Biochemist: How does a small helical binder grip a site that mixes greasy helix faces with a partly polar loop? The target is an HxlR-type helix-turn-helix protein from Halobacteria.

Target sequence: MTRPDSDSDDAGNAETLLSVTFEGPAPTIDVQDKARLFVQLGRAHTIPILHEFESDPGPRRFSELQETLDVPSTTLTDRLRELTADGFITRQSYDEIPPRVEYTATQKTLDLAPMFEYLCRWGVCYEF

Starting 63-residue binder: MTLKERLEQLLDELEEEVARDSLIYLMFIPMGRHAIKNNDKDKIKEYVEMGEIILKEVKEMNQ

Modelled complex:
Amino acid sequence: MTRPDSDSDDAGNAETLLSVTFEGPAPTIDVQDKARLFVQLGRAHTIPILHEFESDPGPRRFSELQETLDVPSTTLTDRLRELTADGFITRQSYDEIPPRVEYTATQKTLDLAPMFEYLCRWGVCYEF
Amino acid sequence: MTLKERLEQLLDELEEEVARDSLIYLMFIPMGRHAIKNNDKDKIKEYVEMGEIILKEVKEMNQ
């Protein structure tokens, strides 16, 4: 119930919910862009995959991600393609036999850290 | 069909189409239900517009 005071408690030194900051002016987001954010983040397994990449940015191989996340192969393939196209991760293929493919989080994904922290804190407050 | 009725329909369809770990299930659907409950006409209109886009995209993904 009582939240730690940022001035009086060094527990974890994590930023409080209210101390998360963003640089620059607050953007205006139209309806179409709001809907697209929900679509991008609304596919099965997308949020867990992004959280995994935010925690361990890579480079990561497909098989490693599949074992860690327990996601069906065809679903993981689709999600990685979508996340690459949307700029959350980069895909690098190396000219080897067979080719080695690795995925790495971009700054767009790393910048989701406050969202994940917020959702965890919010869920505890409201028994989400 | 009223906008309120349309939003109810959109949310019902989305609830059946989306995964429970999706942001649509966790946030958009509750946002829409809340707007309906409060009869918030501006939000209902906005969420119908969003829901039409979201549902179209979700159904294409589920094909």

Structural biologist: It has to bury nonpolar surface without stranding polar groups. The structures and binding effects here, however plausible, are predictions rather than measurements. Each design is compared with the template, the best binder so far, and all changes are on the binder.

Biochemist: L23, in the binder's second helix, rests on target F38 and L41. Is L23→F an upgrade or a downgrade?

Structural biologist: A predicted downgrade, with no reliable pose. The ring may not fit these surroundings.

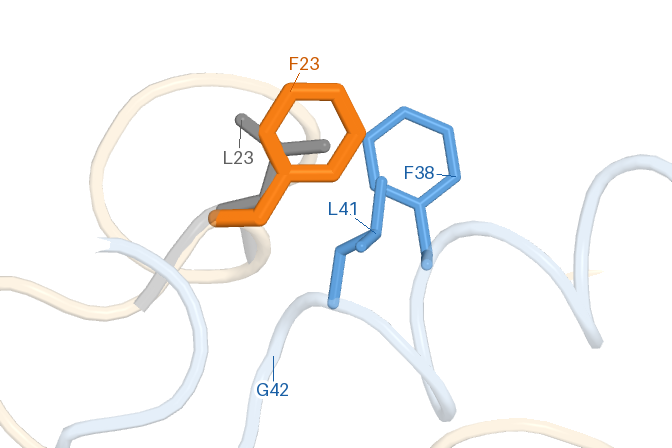
L23→F overlaid on the template pose near target F38, L41 and G42, with the old side chain gray, the new orange and target residues blue. Throughout, dashed lines are the polar contacts of just the one model drawn; a bond that most other predictions lack is treated as absent in the text.

Biochemist: Loop residue D21 grazes target A44, H45, I47 and P48. Is D21→T tighter or looser?

Structural biologist: Looser, as modelled, and its placement is uncertain. Even that light contact may need a carboxylate.

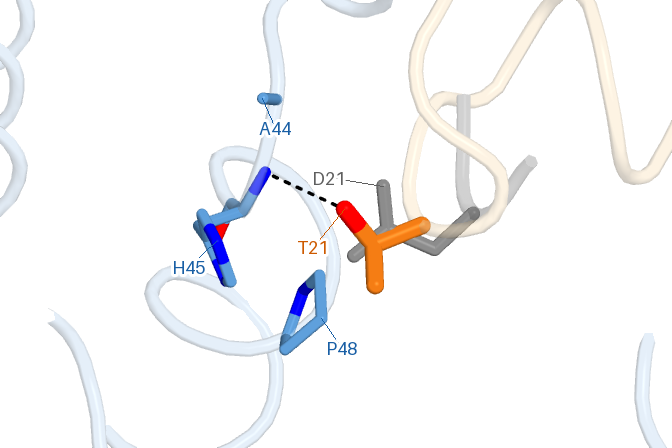
D21→T beside target A44, H45 and P48.

Biochemist: Take L23→F, L26→I, M27→I and V48→T together. L23 and M27 touch target F38, L26 touches target F128, and V48 has no steady partner. Gain, loss or neutral?

Structural biologist: A computed loss. No dependable pose emerges, and the blame cannot be divided.

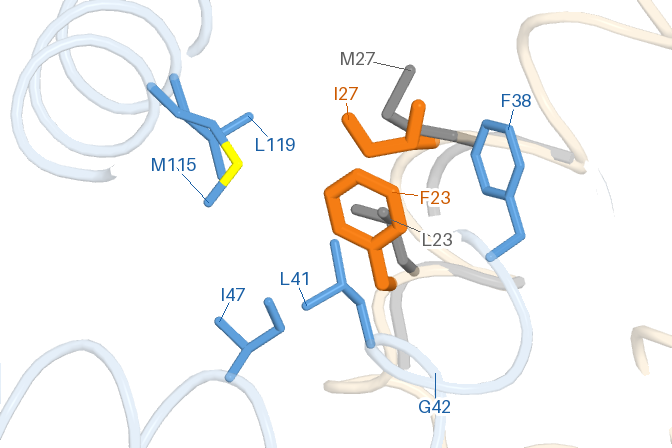
L23→F and M27→I among target F38, L41, G42, I47, M115 and L119.

Biochemist: What about L23→Y, L26→R, F28→Y and E57→Y? L23 and F28 meet target F38, L26 target F128, and E57 target V39. Does it attach better?

Structural biologist: No, it is expected to attach less well, with no clear docking. Adding polar groups to greasy contacts could be the cost.

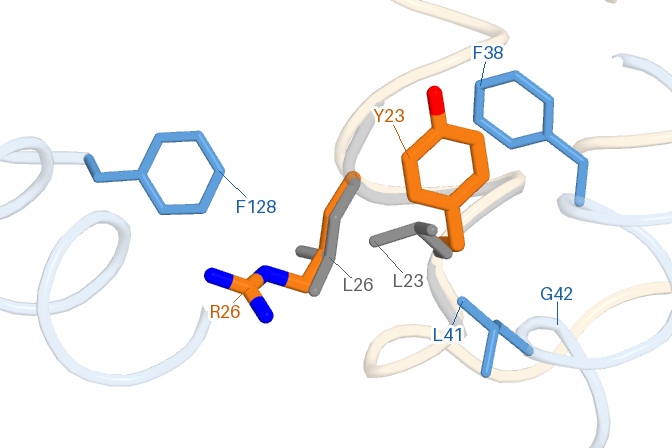
L23→Y and L26→R on the template pose, with target F38, L41, G42 and F128.

Biochemist: H34, in the second helix, has no lasting target contact. Is H34→F an upgrade?

Structural biologist: Yes, a predicted upgrade, and the new template. F34 lies against target Y126, and binder D21 gains a hydrogen bond to target H45. The less polar ring probably extends the nonpolar interface.

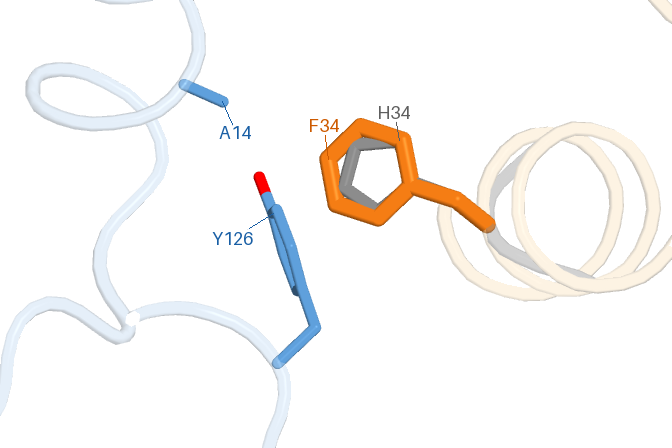
H34→F near target A14 and Y126, with the old binder overlaid on the new pose.

Biochemist: L23 now contacts target F38, L41 and I47, with a backbone hydrogen bond to L41. Is L23→F tighter or looser here?

Structural biologist: Looser by prediction, without a trustworthy pose. This template, too, seems not to accommodate the ring.

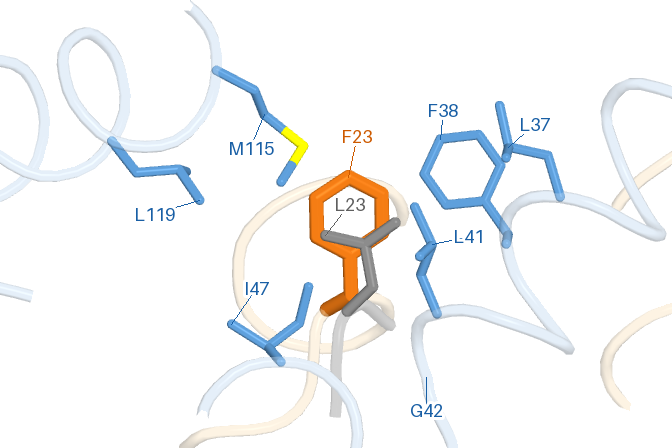
L23→F amid target L37, F38, L41, G42, I47, M115 and L119.

Biochemist: F28, on the same helix, leans on target F38. How would you label F28→Y?

Structural biologist: A large computed loss, with no convincing complex. The added hydroxyl may be buried without a partner.

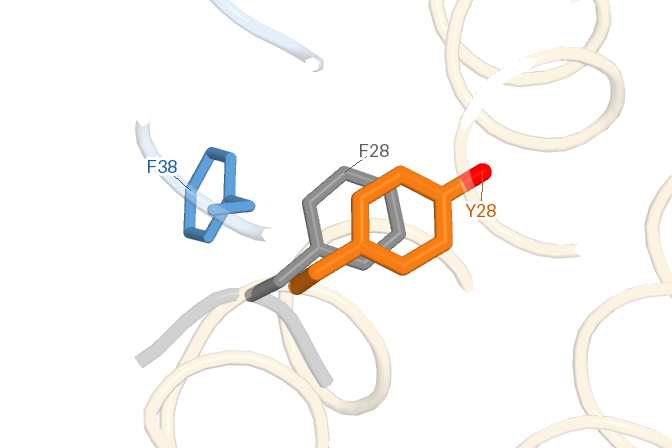
F28→Y beside target F38.

Biochemist: Consider A19→Q, D21→H, I24→N and M61→W. A19 touches target A44, D21 hydrogen-bonds to target H45, I24 covers target F38 and G42, and M61 meets target V39 and R43. Does it attach better?

Structural biologist: No, far less well in the model, and the pose is unresolved. Losing the aspartate or making position 24 polar might be responsible, but neither is isolated.

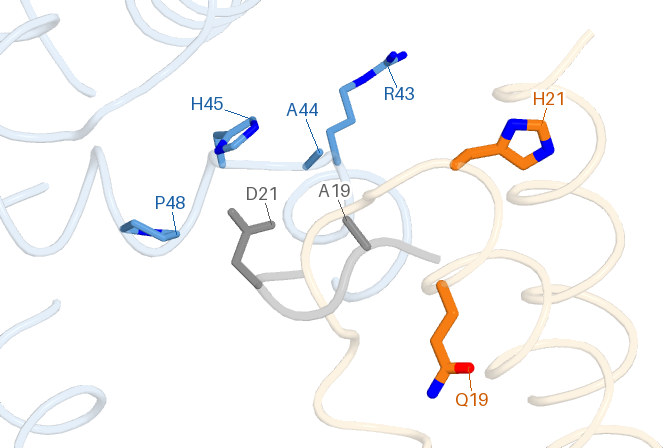
D21→H and A19→Q on the template pose, near target R43, A44, H45 and P48.

Biochemist: P30, in the second helix, sits against target W122. Is P30→S an upgrade or a downgrade?

Structural biologist: A steep predicted downgrade, with no settled pose. Proline's ring probably suits the indole face better than serine does, and it may also shape the helix.

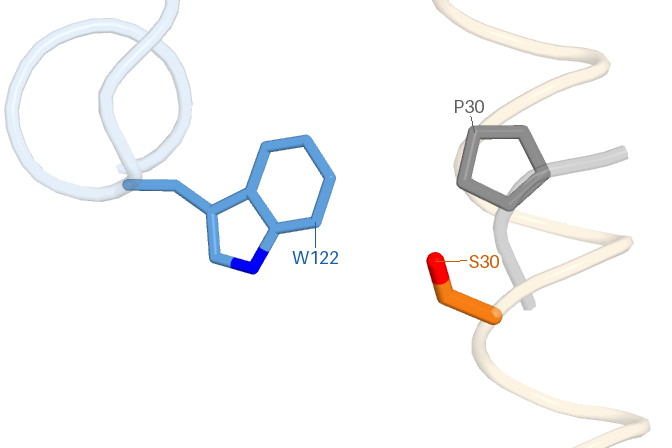
P30→S beside target W122.

Biochemist: M61, in the third helix, touches target V39 and R43. Is M61→W alone tighter or looser?

Structural biologist: Much tighter, as computed, so it becomes the template. W61 keeps both partners and adds target G42, whose lack of a side chain probably leaves room for the indole. Binder S22 gains a hydrogen bond to the G42 backbone and binder M50 reaches target A35, though D21 loses a bond to target H45. The earlier combination masked this benefit.

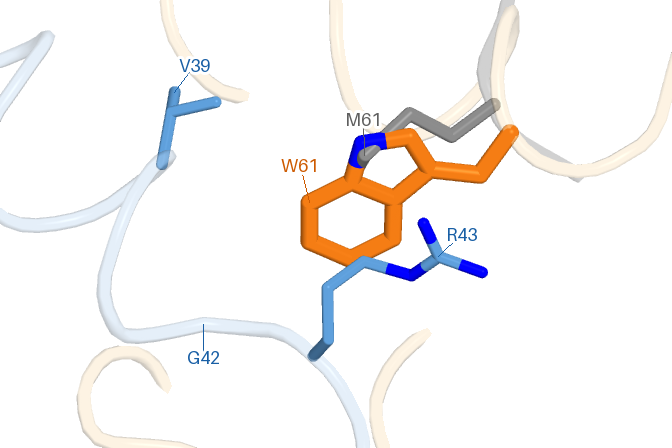
M61→W with target V39, G42 and R43.

Biochemist: Back to F28, against target F38. Is F28→W a gain, a loss or neutral?

Structural biologist: Predicted neutral, so the template stays. W28 still meets target F38, but binder M31 and M50 lose contact with it. The bigger ring may merely displace its neighbors.

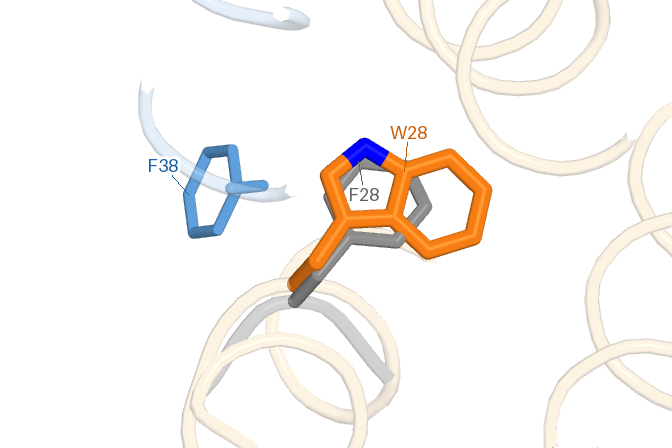
F28→W beside target F38.

Biochemist: Now A19→F, L23→F, L26→I and M50→I. On the target, A19 touches A44; L23 touches F38, L41, I47 and L119; L26 touches V124 and F128; and M50 touches V31, K34, A35 and F38. Does it attach better?

Structural biologist: Yes, it is expected to, and all four enter the template. F19 adds target H45, F23 trades target L119 for M115, I26 only brushes target L119 and W122, and I50 leaves target F38. Binder D21 regains its bond to H45 but leaves A44, and binder M27 leaves F38.

L23→F alone is unfavorable in earlier templates, so its surroundings seem to matter. Nearby changes may make room, although L26→I also accompanies it in a losing design. No single change earns the credit.

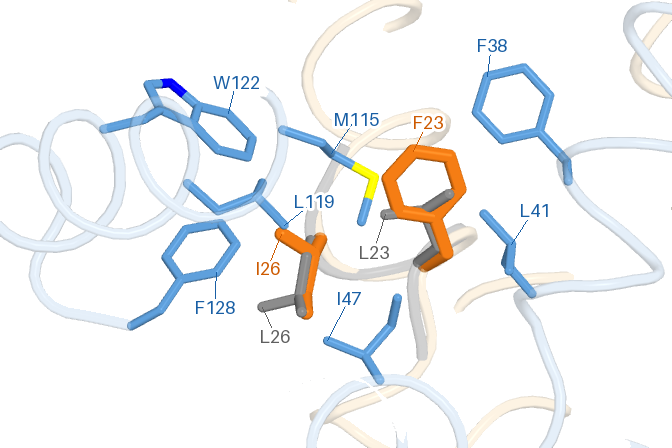
L23→F and L26→I with target F38, L41, I47, M115, L119, W122 and F128.

Biochemist: D21 hydrogen-bonds to target H45, including its backbone, and touches target P48. Is D21→F an upgrade?

Structural biologist: No, a large predicted downgrade. F21 finds no stable partner, binder S22 and F23 lose their hydrogen bonds to the target backbone, and F23 leaves target M115. The aspartate likely anchors this whole stretch.

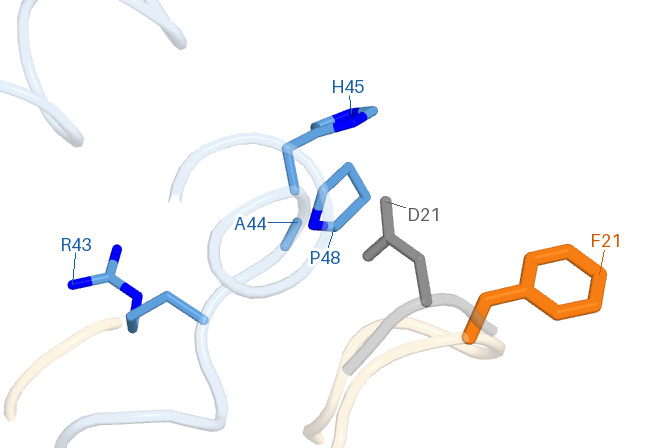
D21→F near target R43, A44, H45 and P48.

Biochemist: I54, in the third helix, nestles against target A35 and F38. Is I54→W tighter or looser?

Structural biologist: Far looser in the prediction, with no credible pose. Tryptophan is probably too bulky between these helices.

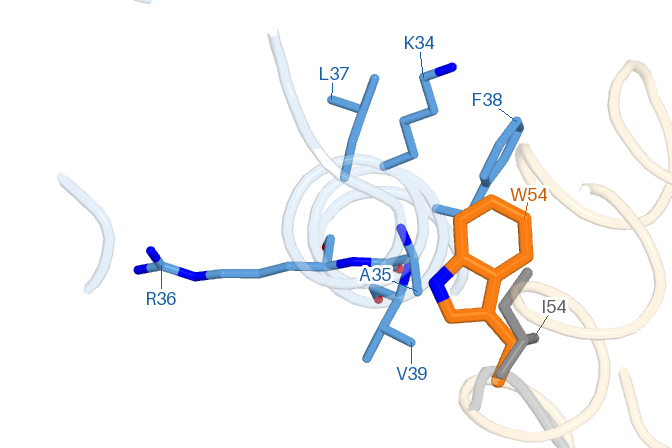
I54→W on the template pose, beside target K34, A35, R36, L37, F38 and V39.

Biochemist: W61 covers target V39, G42 and R43. What label does W61→E get?

Structural biologist: A heavy computed loss, with uncertain docking. Glutamate could in principle pair with the arginine, but nonpolar coverage appears to matter more.

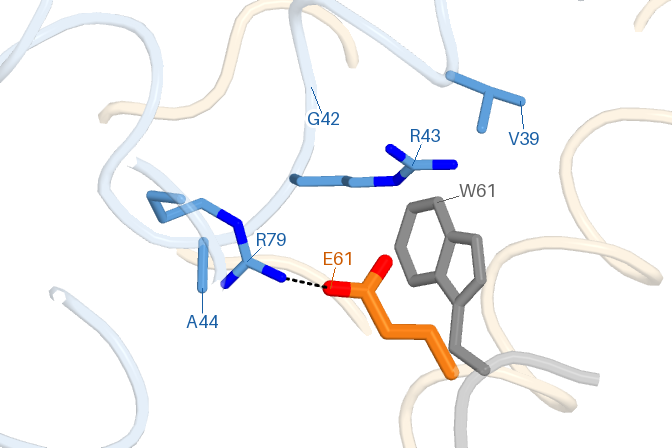
W61→E near target V39, G42, R43, A44 and R79.

Biochemist: Take D21→E, Y25→K, I26→Q and F28→L. D21 bonds to target H45, Y25 has no steady contact, I26 skims target L119 and W122, and F28 meets target F38. Does it attach better?

Structural biologist: No, it is predicted to attach far less well, with no firm pose. A longer acid may miss H45 and leucine may cover F38 poorly, but the effects are inseparable.

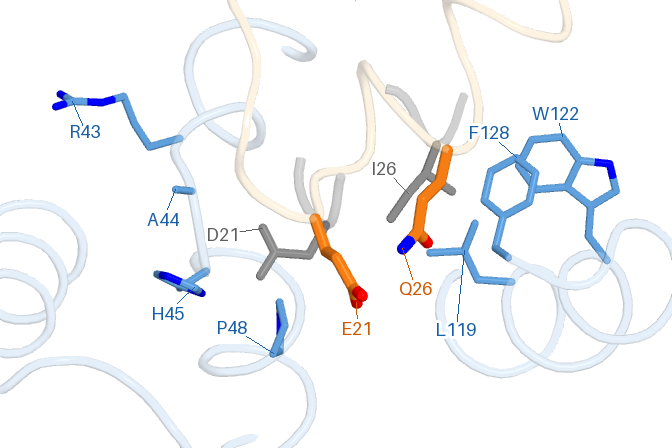
D21→E and I26→Q on the template pose, with target R43, A44, H45, P48, L119, W122 and F128.

Biochemist: Which design is best overall?

Structural biologist: The template carrying A19→F, L23→F, L26→I, H34→F, M50→I and M61→W. It is predicted to bind far better than the start, with a confidently modelled interface.

Final binder: MTLKERLEQLLDELEEEVFRDSFIYIMFIPMGRFAIKNNDKDKIKEYVEIGEIILKEVKEWNQ

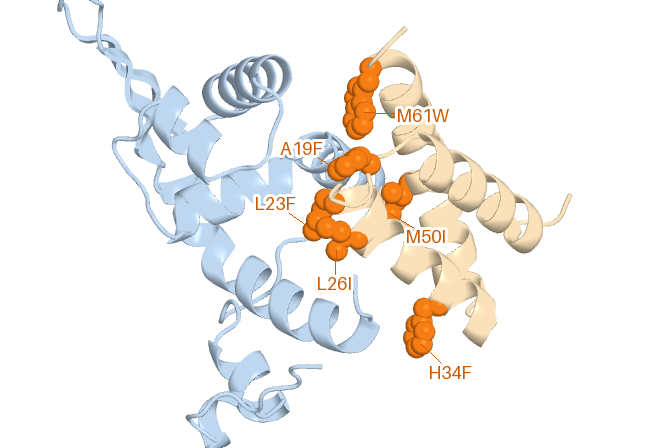
The final complex, with the target pale blue, the binder pale orange and side chains that differ from the start as orange spheres.

Biochemist: So what does this target want?

Structural biologist: The predictions favor a nonpolar cluster around target F38, formed by binder F23, I24, F28, M31 and I54, with P30 on target W122 and a broad W61 over target V39, G42 and R43. They also favor phenylalanine at binder position 34, though its Y126 contact does not persist in the final model.

Polar contacts complete the grip: binder D21 bonds to target H45, binder S22 and F23 to the target backbone, and binder E46 forms a salt bridge with target K34.

The predictions argue against replacing the binder's D21 or P30, adding a hydroxyl at 28, putting tryptophan at 54 or placing an acid at 61. Phenylalanine at 23 is favored only alongside other changes.